Scientist: The target is an SGNH/GDSL hydrolase family protein from Cyclobacteriaceae, and the sequence may be one domain of it.
Target sequence: MKSIYLVIFTLFAMSINTKAQDLKFLALGDSYTIGELVEAQDRFPVQLQQMLVKKNIAISAPVIVARTGWTTDELMEGISIRKPEGTYDLVTLLIGVNNQYRGRSLENYAEEFEQLLQTAIKFAAGDASRVFVVSIPDWGITPFAEKKGVNSTDVGMAIDSFNQIKMEICAKYDVSYTDITEHYRLEGDKKNALASDGLHPSGKIYKHWAKSLLPLVEARLK
Starting binder sequence: MEELFRSFDRYFRALVREIARRRGGVSRRSWRRLRNFLYASYARLYRYFKKKVKKGMSPEEARREFLRLLEMLREAALLRAKRARRDARRRRR

Co-folded model of the target and the binder:
């Protein structure tokens, strides 16, 4: 009788600990992740977390390691400085627009993105199925790009080349790849699609990115 | 107009042949993905220039711009072929 109570108490204590912990979410990126010129609730990782909670998935607010303007190497440095603790049940990664914007080579991007993907998998406790990569939006279609006088076809071709390398690297590691680029090309120059700089997404576009991720993430987490 | 787009087909097919000469050591799956990338990219360029020429872009300007964009595609495809060959070697050893 006493040994039965000890076993029951131990199992109850272990059960309480597991039920008390929400799933952990890490979001890695740049301005498209930190949400340049939008409120925190409009960031796509925050919107995704809110949608998951509405689906009865107990997941904490994302830990965000992202800064406007970051290239792949700057994100790597940012991670090494911030040193997000532990491992995560969900990791998102969206990076590369600033590599293209600043004229970094496609080969440099390929090498550094692969390193970042391996780092994201480590934060996912080595489980690649917890990592969700998002394609780079085509900023060449924006009013900002028009005002800069850039050739939108040049930007679009470069973004496609970056995204193809990104997708191939994701396939190599069996990591989910979500394409938001074509929707952005169709919707990103419409009324209220962009923030006040005519470049960065509004919360409306970020909602679409979160909705695109939601069924894939929900399927993995349930 | 048909002569212009026939020339685009010739330039693109020459690119595909060039990349195909680097096929050795690339897995069947990696090669298929690279070929699909090339054809999808060309389909996008073809639609773009069809629209631009219809709206008044000269055949001379269209040819010049097509060749410039085709060079961007070539550089991306050569990098992809190089990486695919490297990755195949690493899996065997």
Every structure and every binding outcome discussed here is computed by a structure prediction model; no assay has measured any of it.

Trial 1 makes three swaps in the binder: R33→D on helix 2, and R68→Y and R83→H on helix 3. How does it fare?

Colleague: It is a far poorer predicted binder, so the parent sequence stays the starting design. There, R33 forms a salt bridge with the target's E168, R68 with its D154, and R83 with its E114, while R83 also packs on A110. The model can't place the variant reliably, so its new contacts can't be read. A likely reason is charge: D33 would face an acid with an acid, and Y68 gives up a positive charge. The trial doesn't separate the three.

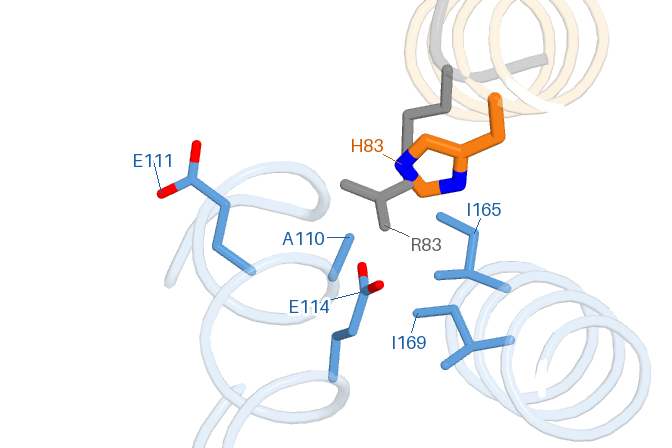
Close-up of R83→H, with the old side chain gray, the new one orange, and the target's A110, E111, E114, I165 and I169 blue. Dashes in these pictures mark polar contacts in a single prediction; a bond that most other predictions lack is treated as absent in the text.

Scientist: Trial 2 swaps Y48→F on helix 2, and A76→I and D87→G on helix 3. What happens?

Colleague: Predicted affinity is far lower, and the parent sequence is unchanged. Y48 packs on the target's T153, A76 sits lightly against L106 and S161, and D87 pairs with the positive K172. Again the variant gets no trustworthy placement. Glycine can't keep the D87 salt bridge, and isoleucine is much bulkier than alanine where the fit is already close. Either could contribute, but the trial can't say which does.

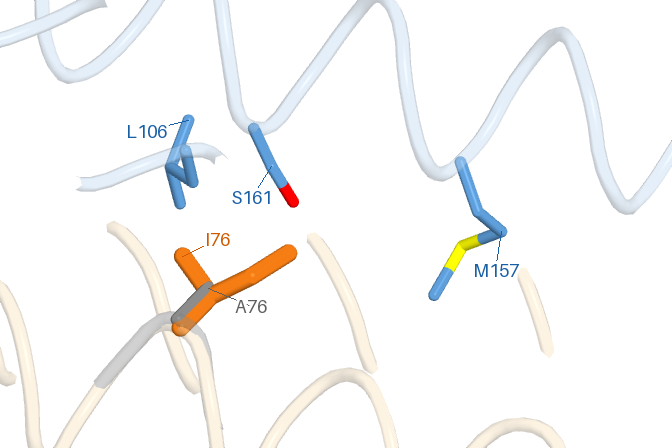
Close-up of A76→I laid onto the earlier design's pose, with the target's L106, M157 and S161.

Scientist: Trial 3 is a single swap, L69→N on helix 3. L69 packs on the target's D154. What does asparagine do there?

Colleague: It is a far better predicted binder, and L69→N carries forward into the parent sequence. N69 now hydrogen-bonds to D154 and packs on the target's M157. Nearby on the same helix, E65 gains a hydrogen bond to N151, and A76 packs on S161. The probable reason is polarity: an amide can satisfy an acid that a leucine can only lie against.

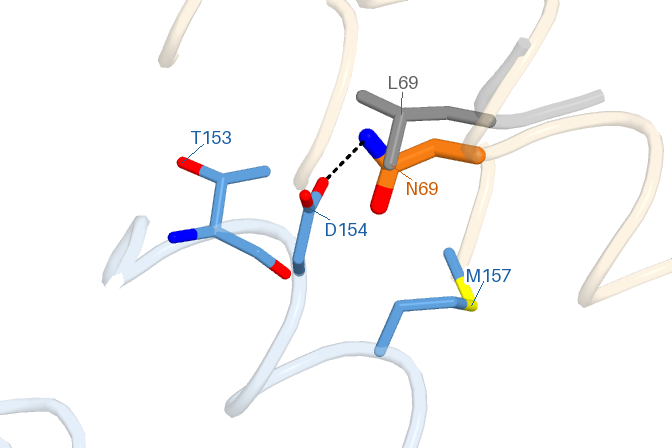
Close-up of L69→N, with the target's T153, D154 and M157.

Scientist: Trial 4 takes that new parent and swaps S41→M on helix 2. The serine only just reaches the target's M157. Does a longer side chain pay?

Colleague: No, it is a far poorer predicted binder, and the parent sequence stays. Locally M41 does make more contact, packing on M157 and D160. Farther along helix 2, though, S30 loses its hydrogen bond to the target's E168, and R33 loses both its salt bridge with E168 and its packing on M167. The added bulk may be costing more at that end than it earns here.

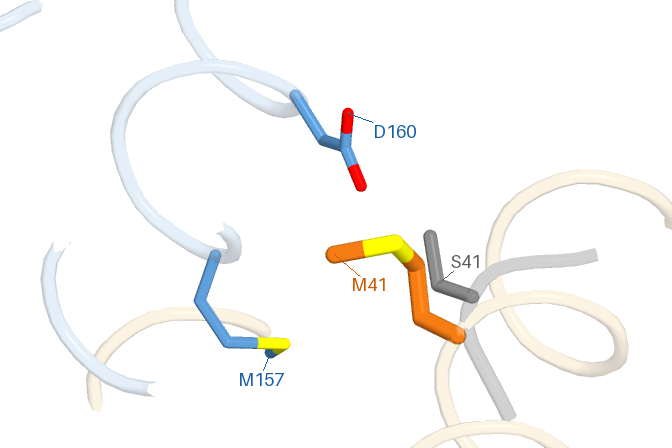
Close-up of S41→M, with the target's M157 and D160.

Scientist: Trial 5 combines R44→V and L45→I on helix 2 with E65→K on helix 3. What is the result?

Colleague: Predicted affinity is far lower, so nothing carries forward. In the parent sequence R44 forms salt bridges with the target's D160 and E182, although the positive R185 is also close. L45 packs on M157, and E65 hydrogen-bonds to N151. The variant has no dependable pose. Valine can't replace R44's charge, which is a plausible part of the loss, but the three swaps remain tangled.

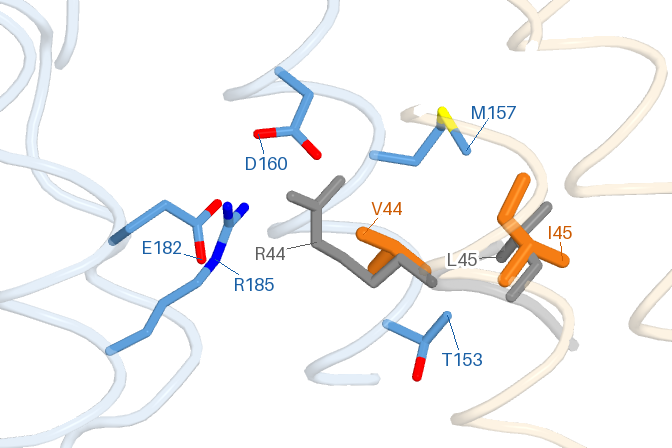
Close-up of R44→V and L45→I laid onto the earlier design's pose, with the target's T153, M157, D160, E182 and R185.

Scientist: Trial 6 swaps R35→L on helix 2. What does that residue do at the interface?

Colleague: Nothing lasting, before or after, and the variant is predicted to bind about as well as the parent sequence, which is kept. With no steady target contact at stake, exchanging a charged side chain for a greasy one probably has little to act on.

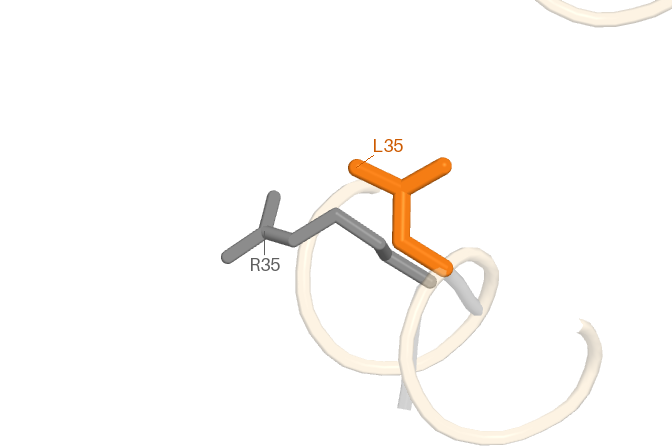
Close-up of R35→L, where no target residue is close enough to be drawn.

Scientist: Trial 7 swaps S30→R and R33→N on helix 2, plus R68→Y on helix 3. How does it compare?

Colleague: It is a far poorer predicted binder, and the parent sequence holds. S30 hydrogen-bonds to the target's E168, R33 packs on M167 and pairs with E168, and R68 pairs with D154. No reliable pose emerges for the variant. N33 and Y68 both lack the positive charge that answers those acids, which may explain the drop. R30 adds a charge nearby, but its own effect can't be isolated.

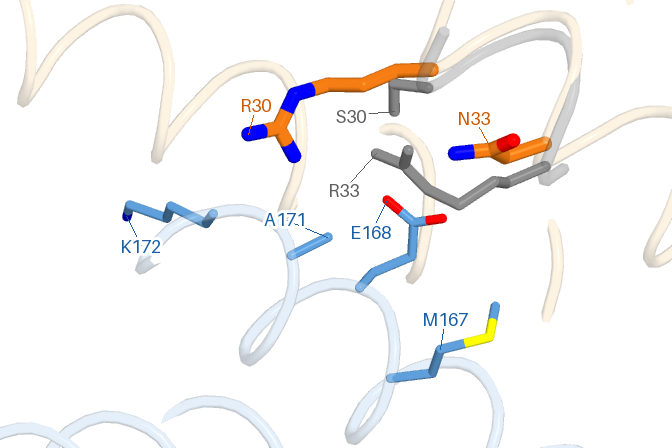
Close-up of R33→N and S30→R laid onto the earlier design's pose, with the target's M167, E168, A171 and K172.

Scientist: Trial 8 swaps F37→Q and Y48→N on helix 2, and M72→R on helix 3. Do the polar side chains find partners?

Colleague: One does, yet this is a poorer predicted binder and the parent sequence stays. R72 forms a salt bridge with the target's D154, giving up M72's packing on M157. Q37 keeps Q164 but loses the D160 and S161 contacts of F37. N48 barely meets T153, where Y48 both packs and hydrogen-bonds. R33 and S30 also lose their contacts with E168. Lost packing probably outweighs the new salt bridge.

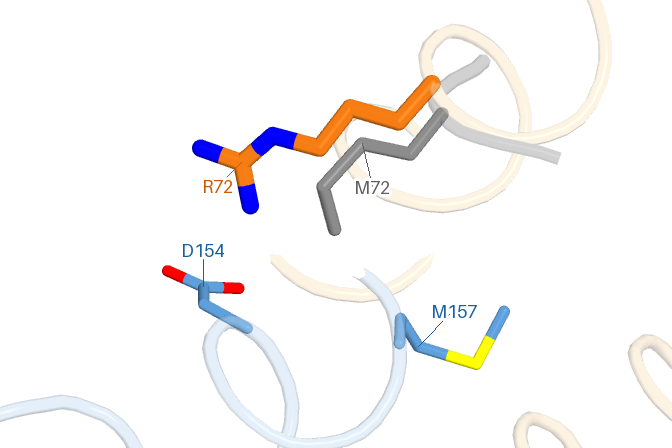
Close-up of M72→R, with the target's D154 and M157.

Scientist: Trial 9 goes back to R44 and L45 on helix 2, now as R44→Y and L45→M, with L79→K on helix 3. Where does that land?

Colleague: Predicted affinity is far lower, and the parent sequence is retained. R44 loses its salt bridges to the target's D160 and E182, L45 its leucine packing on M157, and L79 its place against L106, E107 and I165. The model finds no firm pose. Tyrosine is large but uncharged, so it can't pair with those acids as arginine does. That is a reasonable suspicion, not an isolated effect.

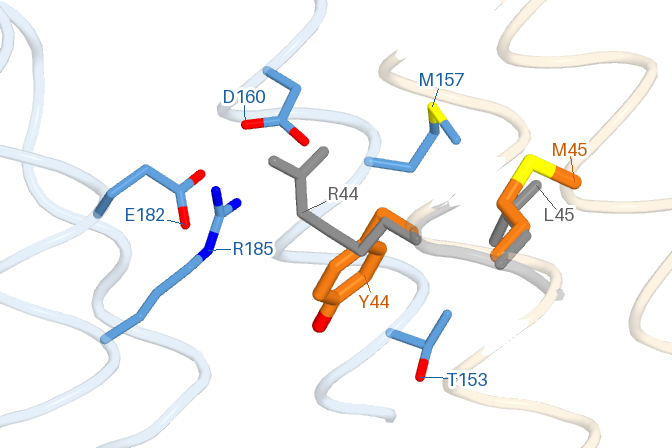
Close-up of R44→Y and L45→M laid onto the earlier design's pose, with the target's T153, M157, D160, E182 and R185.

Scientist: Trial 10 keeps L79→K but pairs it with two glycines on helix 2, R44→G and Y48→G. What changes?

Colleague: The variant is a poorer predicted binder, and the parent sequence stays. Here the model docks the binder in a different pose, in which none of the three new residues holds a steady target contact. Glycine has no side chain to replace R44's salt bridges or Y48's contacts with T153, so the original placement probably loses some of its hold.

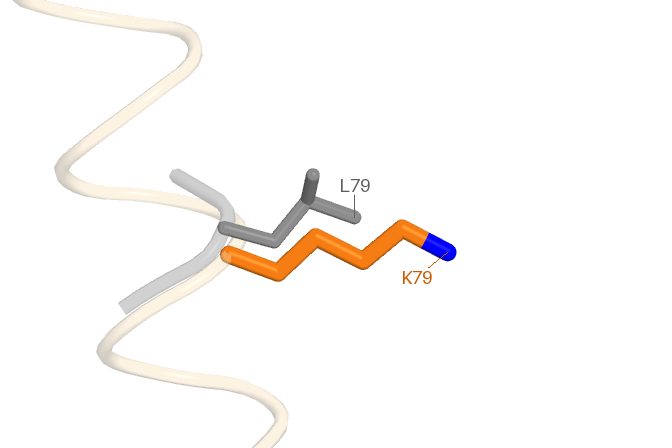
Close-up of L79→K, with the old binder laid onto the new pose and no target residue close enough to be drawn.

Scientist: Trial 11 tests position 79 alone, with L79→V. Is a smaller greasy side chain enough?

Colleague: Not by this prediction: affinity is lower, and the parent sequence keeps L79. V79 packs only on the target's E107, where L79 also reaches L106 and I165. The shorter side chain likely fills the site less well. At the far side, S30 and R33 lose their contacts with E168, and R33 its packing on M167.

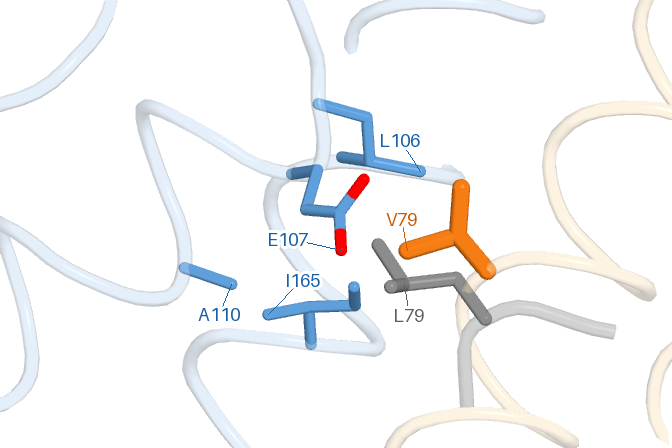
Close-up of L79→V, with the target's L106, E107, A110 and I165.

Scientist: Trial 12 makes three swaps on helix 2: F37→M, Y46→R and Y48→E. Y46 has no steady target contact. What do the others do?

Colleague: Together they give a better predicted binder, and all three enter the parent sequence. M37 packs on the target's N163, Q164, M167 and Y177, instead of on D160, S161 and Q164. E48 still packs on T153 but without Y48's hydrogen bond. R33 exchanges its salt bridge with E168 for packing on Y177 and a hydrogen bond to that residue's backbone, and L34 now packs on Q164. The flexible methionine may suit this patch, but the gain belongs to the trio. R46 touches nothing steadily.

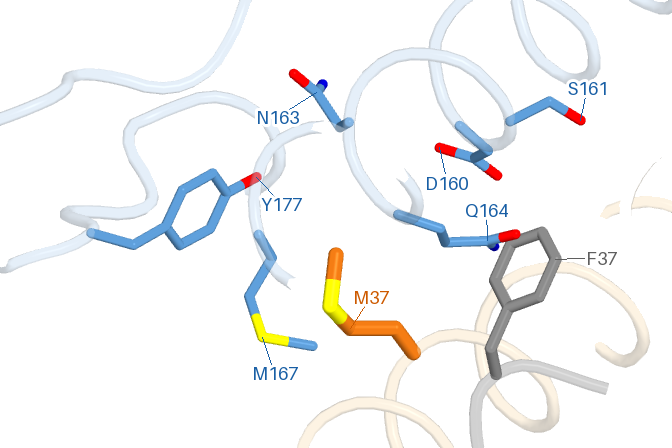
Close-up of F37→M, with the target's D160, S161, N163, Q164, M167 and Y177.

Scientist: Trial 13 swaps E75→H on helix 3, in the updated parent. Does E75 touch the target?

Colleague: It has no steady contact, yet the variant is a far poorer predicted binder and the parent sequence stays. The model loses confidence in the whole placement. The contacts don't explain this, so the cause is left open.

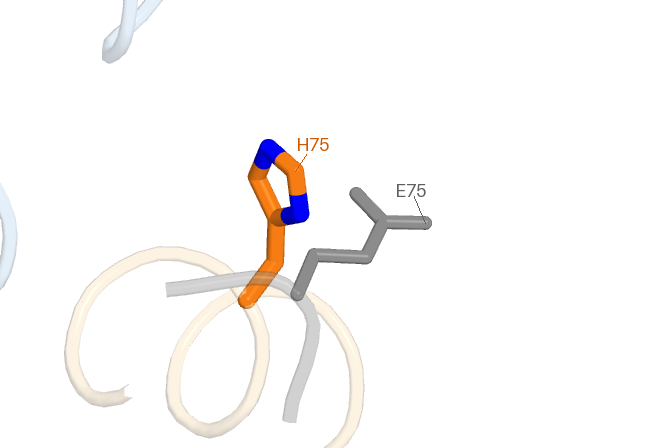
Close-up of E75→H laid onto the earlier design's pose, where no target residue is close enough to be drawn.

Scientist: Trial 14 swaps M37→L on helix 2, with E65→K and R86→H on helix 3. What comes of it?

Colleague: Predicted affinity is far lower, and the parent sequence is unchanged. E65 hydrogen-bonds to the target's N151 and packs on T153, despite D154's like charge nearby. R86 forms salt bridges with E111 and E114. Without a reliable pose, the new contacts are unknown. Histidine is a weaker, less certain positive charge than arginine, so R86 may matter, but M37→L and E65→K can't be cleared.

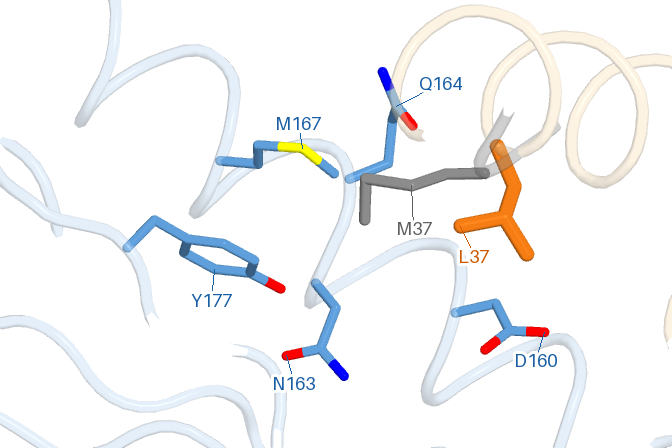
Close-up of M37→L, with the target's D160, N163, Q164, M167 and Y177.

Scientist: Trial 15 swaps R29→A and M37→F on helix 2, and L79→V on helix 3. So phenylalanine returns at 37. Does it matter?

Colleague: Overall, hardly: the variant is predicted to bind about as well as the parent sequence, which is kept. F37 returns to the target's D160, S161 and Q164, and R33 recovers its salt bridge with E168 while losing Y177. V79 keeps L106 and E107 but not I165. R29 has no steady contact either way. The two sets of contacts around 37 may roughly balance, though offsetting effects among the swaps are possible.

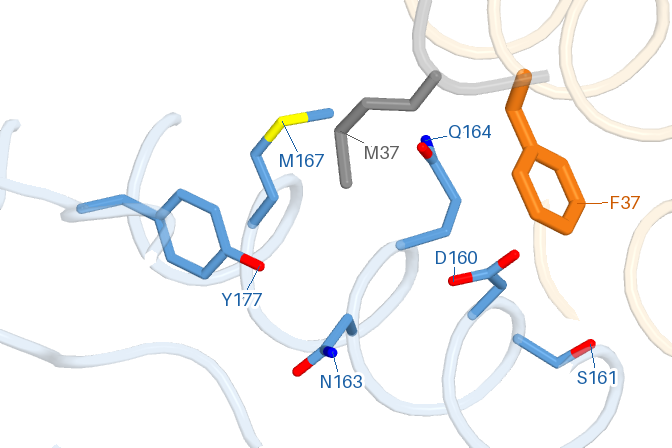
Close-up of M37→F, with the target's D160, S161, N163, Q164, M167 and Y177.

Scientist: Trial 16 swaps S30→A on helix 2, with L79→F and R80→S on helix 3. What is the balance?

Colleague: About even with the parent sequence, which stays. F79 keeps L79's contacts with the target's L106, E107 and I165 and adds A110. S80 only grazes the surface where R80 pairs with E168 and hydrogen-bonds to Q164. A30 gives up a light touch. The larger aromatic surface might offset the lost charge, but this trial alone can't show it.

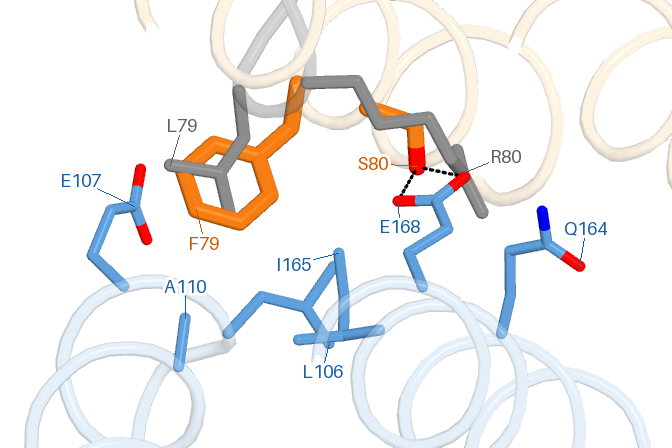
Close-up of L79→F and R80→S, with the target's L106, E107, A110, Q164, I165 and E168.

Scientist: Trial 17 places three aromatics on helix 2: R33→F, M37→F and E48→Y. How do they do?

Colleague: This is a far poorer predicted binder, and the parent sequence remains. Y48 regains a hydrogen bond to the target's T153, and F33 packs on M167, E168 and A171. But R33's contacts with Y177 are gone, L34 loses Q164 and M167, and S41 loses its hydrogen bond to D160. An uncharged F33 beside acidic E168 is a plausible weakness, though the swaps aren't separated.

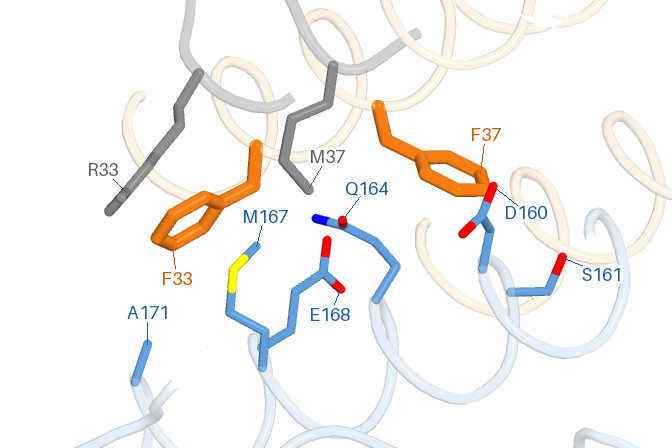
Close-up of M37→F and R33→F, with the old binder laid onto the new pose and the target's D160, S161, Q164, M167, E168 and A171.

Scientist: Trial 18 isolates R80→S on helix 3. What does it show?

Colleague: Alone, it is a poorer predicted binder, so R80 stays in the parent sequence. S80 keeps a hydrogen bond to the target's E168 but loses the salt bridge, the packing there and the hydrogen bond to Q164. A short, neutral side chain probably can't do the work of a long, positive one. R33 also loses Y177, and L34 loses Q164.

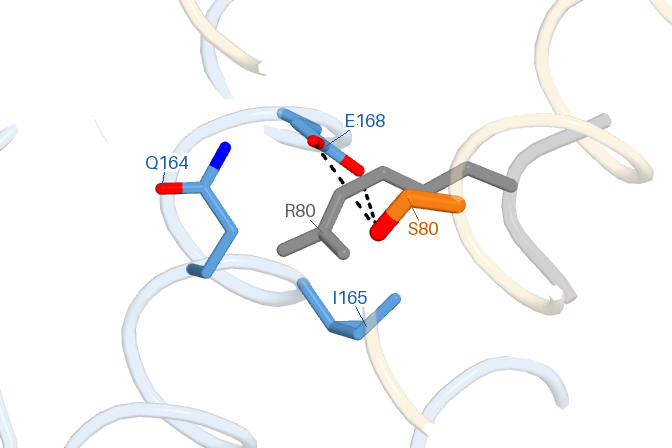
Close-up of R80→S, with the target's Q164, I165 and E168.

Scientist: Which sequence is best overall, then?

Colleague: The parent sequence as it stands after trial 12, carrying L69→N, F37→M, Y46→R and Y48→E. It is a far better predicted binder than the starting design, and its modelled interface is confident.
Final binder sequence: MEELFRSFDRYFRALVREIARRRGGVSRRSWRRLRNMLYASYARLRREFKKKVKKGMSPEEARREFLRNLEMLREAALLRAKRARRDARRRRR

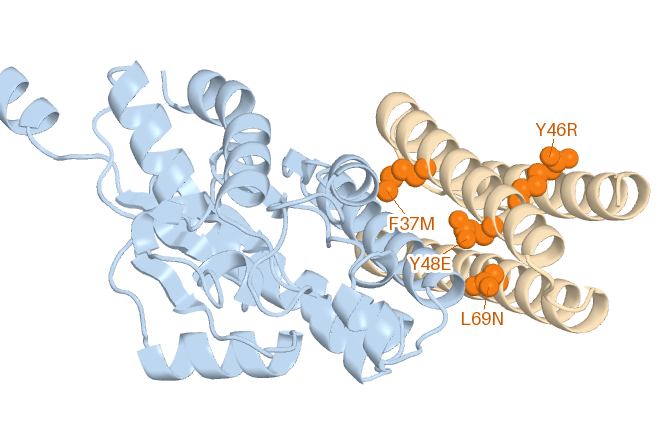
The whole final complex, with the target pale blue, the binder pale orange, and the side chains that differ from the start as orange spheres.

Scientist: What does this target want from a binder?

Colleague: The predictions favor two helices that match its charges and fill its greasy spots. The clearest lesson is at 69, where a polar asparagine facing the target's D154 far outdoes leucine. At 80, a long positive side chain serves E168 and Q164 better than serine does. At 79, leucine is favored over valine when tested alone; phenylalanine appears only in a mixed trial that breaks even.

At 37, methionine and phenylalanine both look workable, while glutamine and leucine appear only in losing combinations. Glutamate at 48 belongs to a winning trio, so its own share is unknown. Position 41 wants something small, since methionine there is costly.

Arginines at 33, 44, 68, 83 and 86 face acids or, at 33, also Y177. Every trial that replaces one of them does worse, but always alongside other swaps, so keeping them is prudent, not proven. The same holds for L45 and E65.

What to avoid, then, is stripping positive charge opposite the target's acids, trimming L79, or adding bulk at 41. Distance from the target is no guarantee of safety either: R35 tolerates change, while E75, equally without steady contact, does not.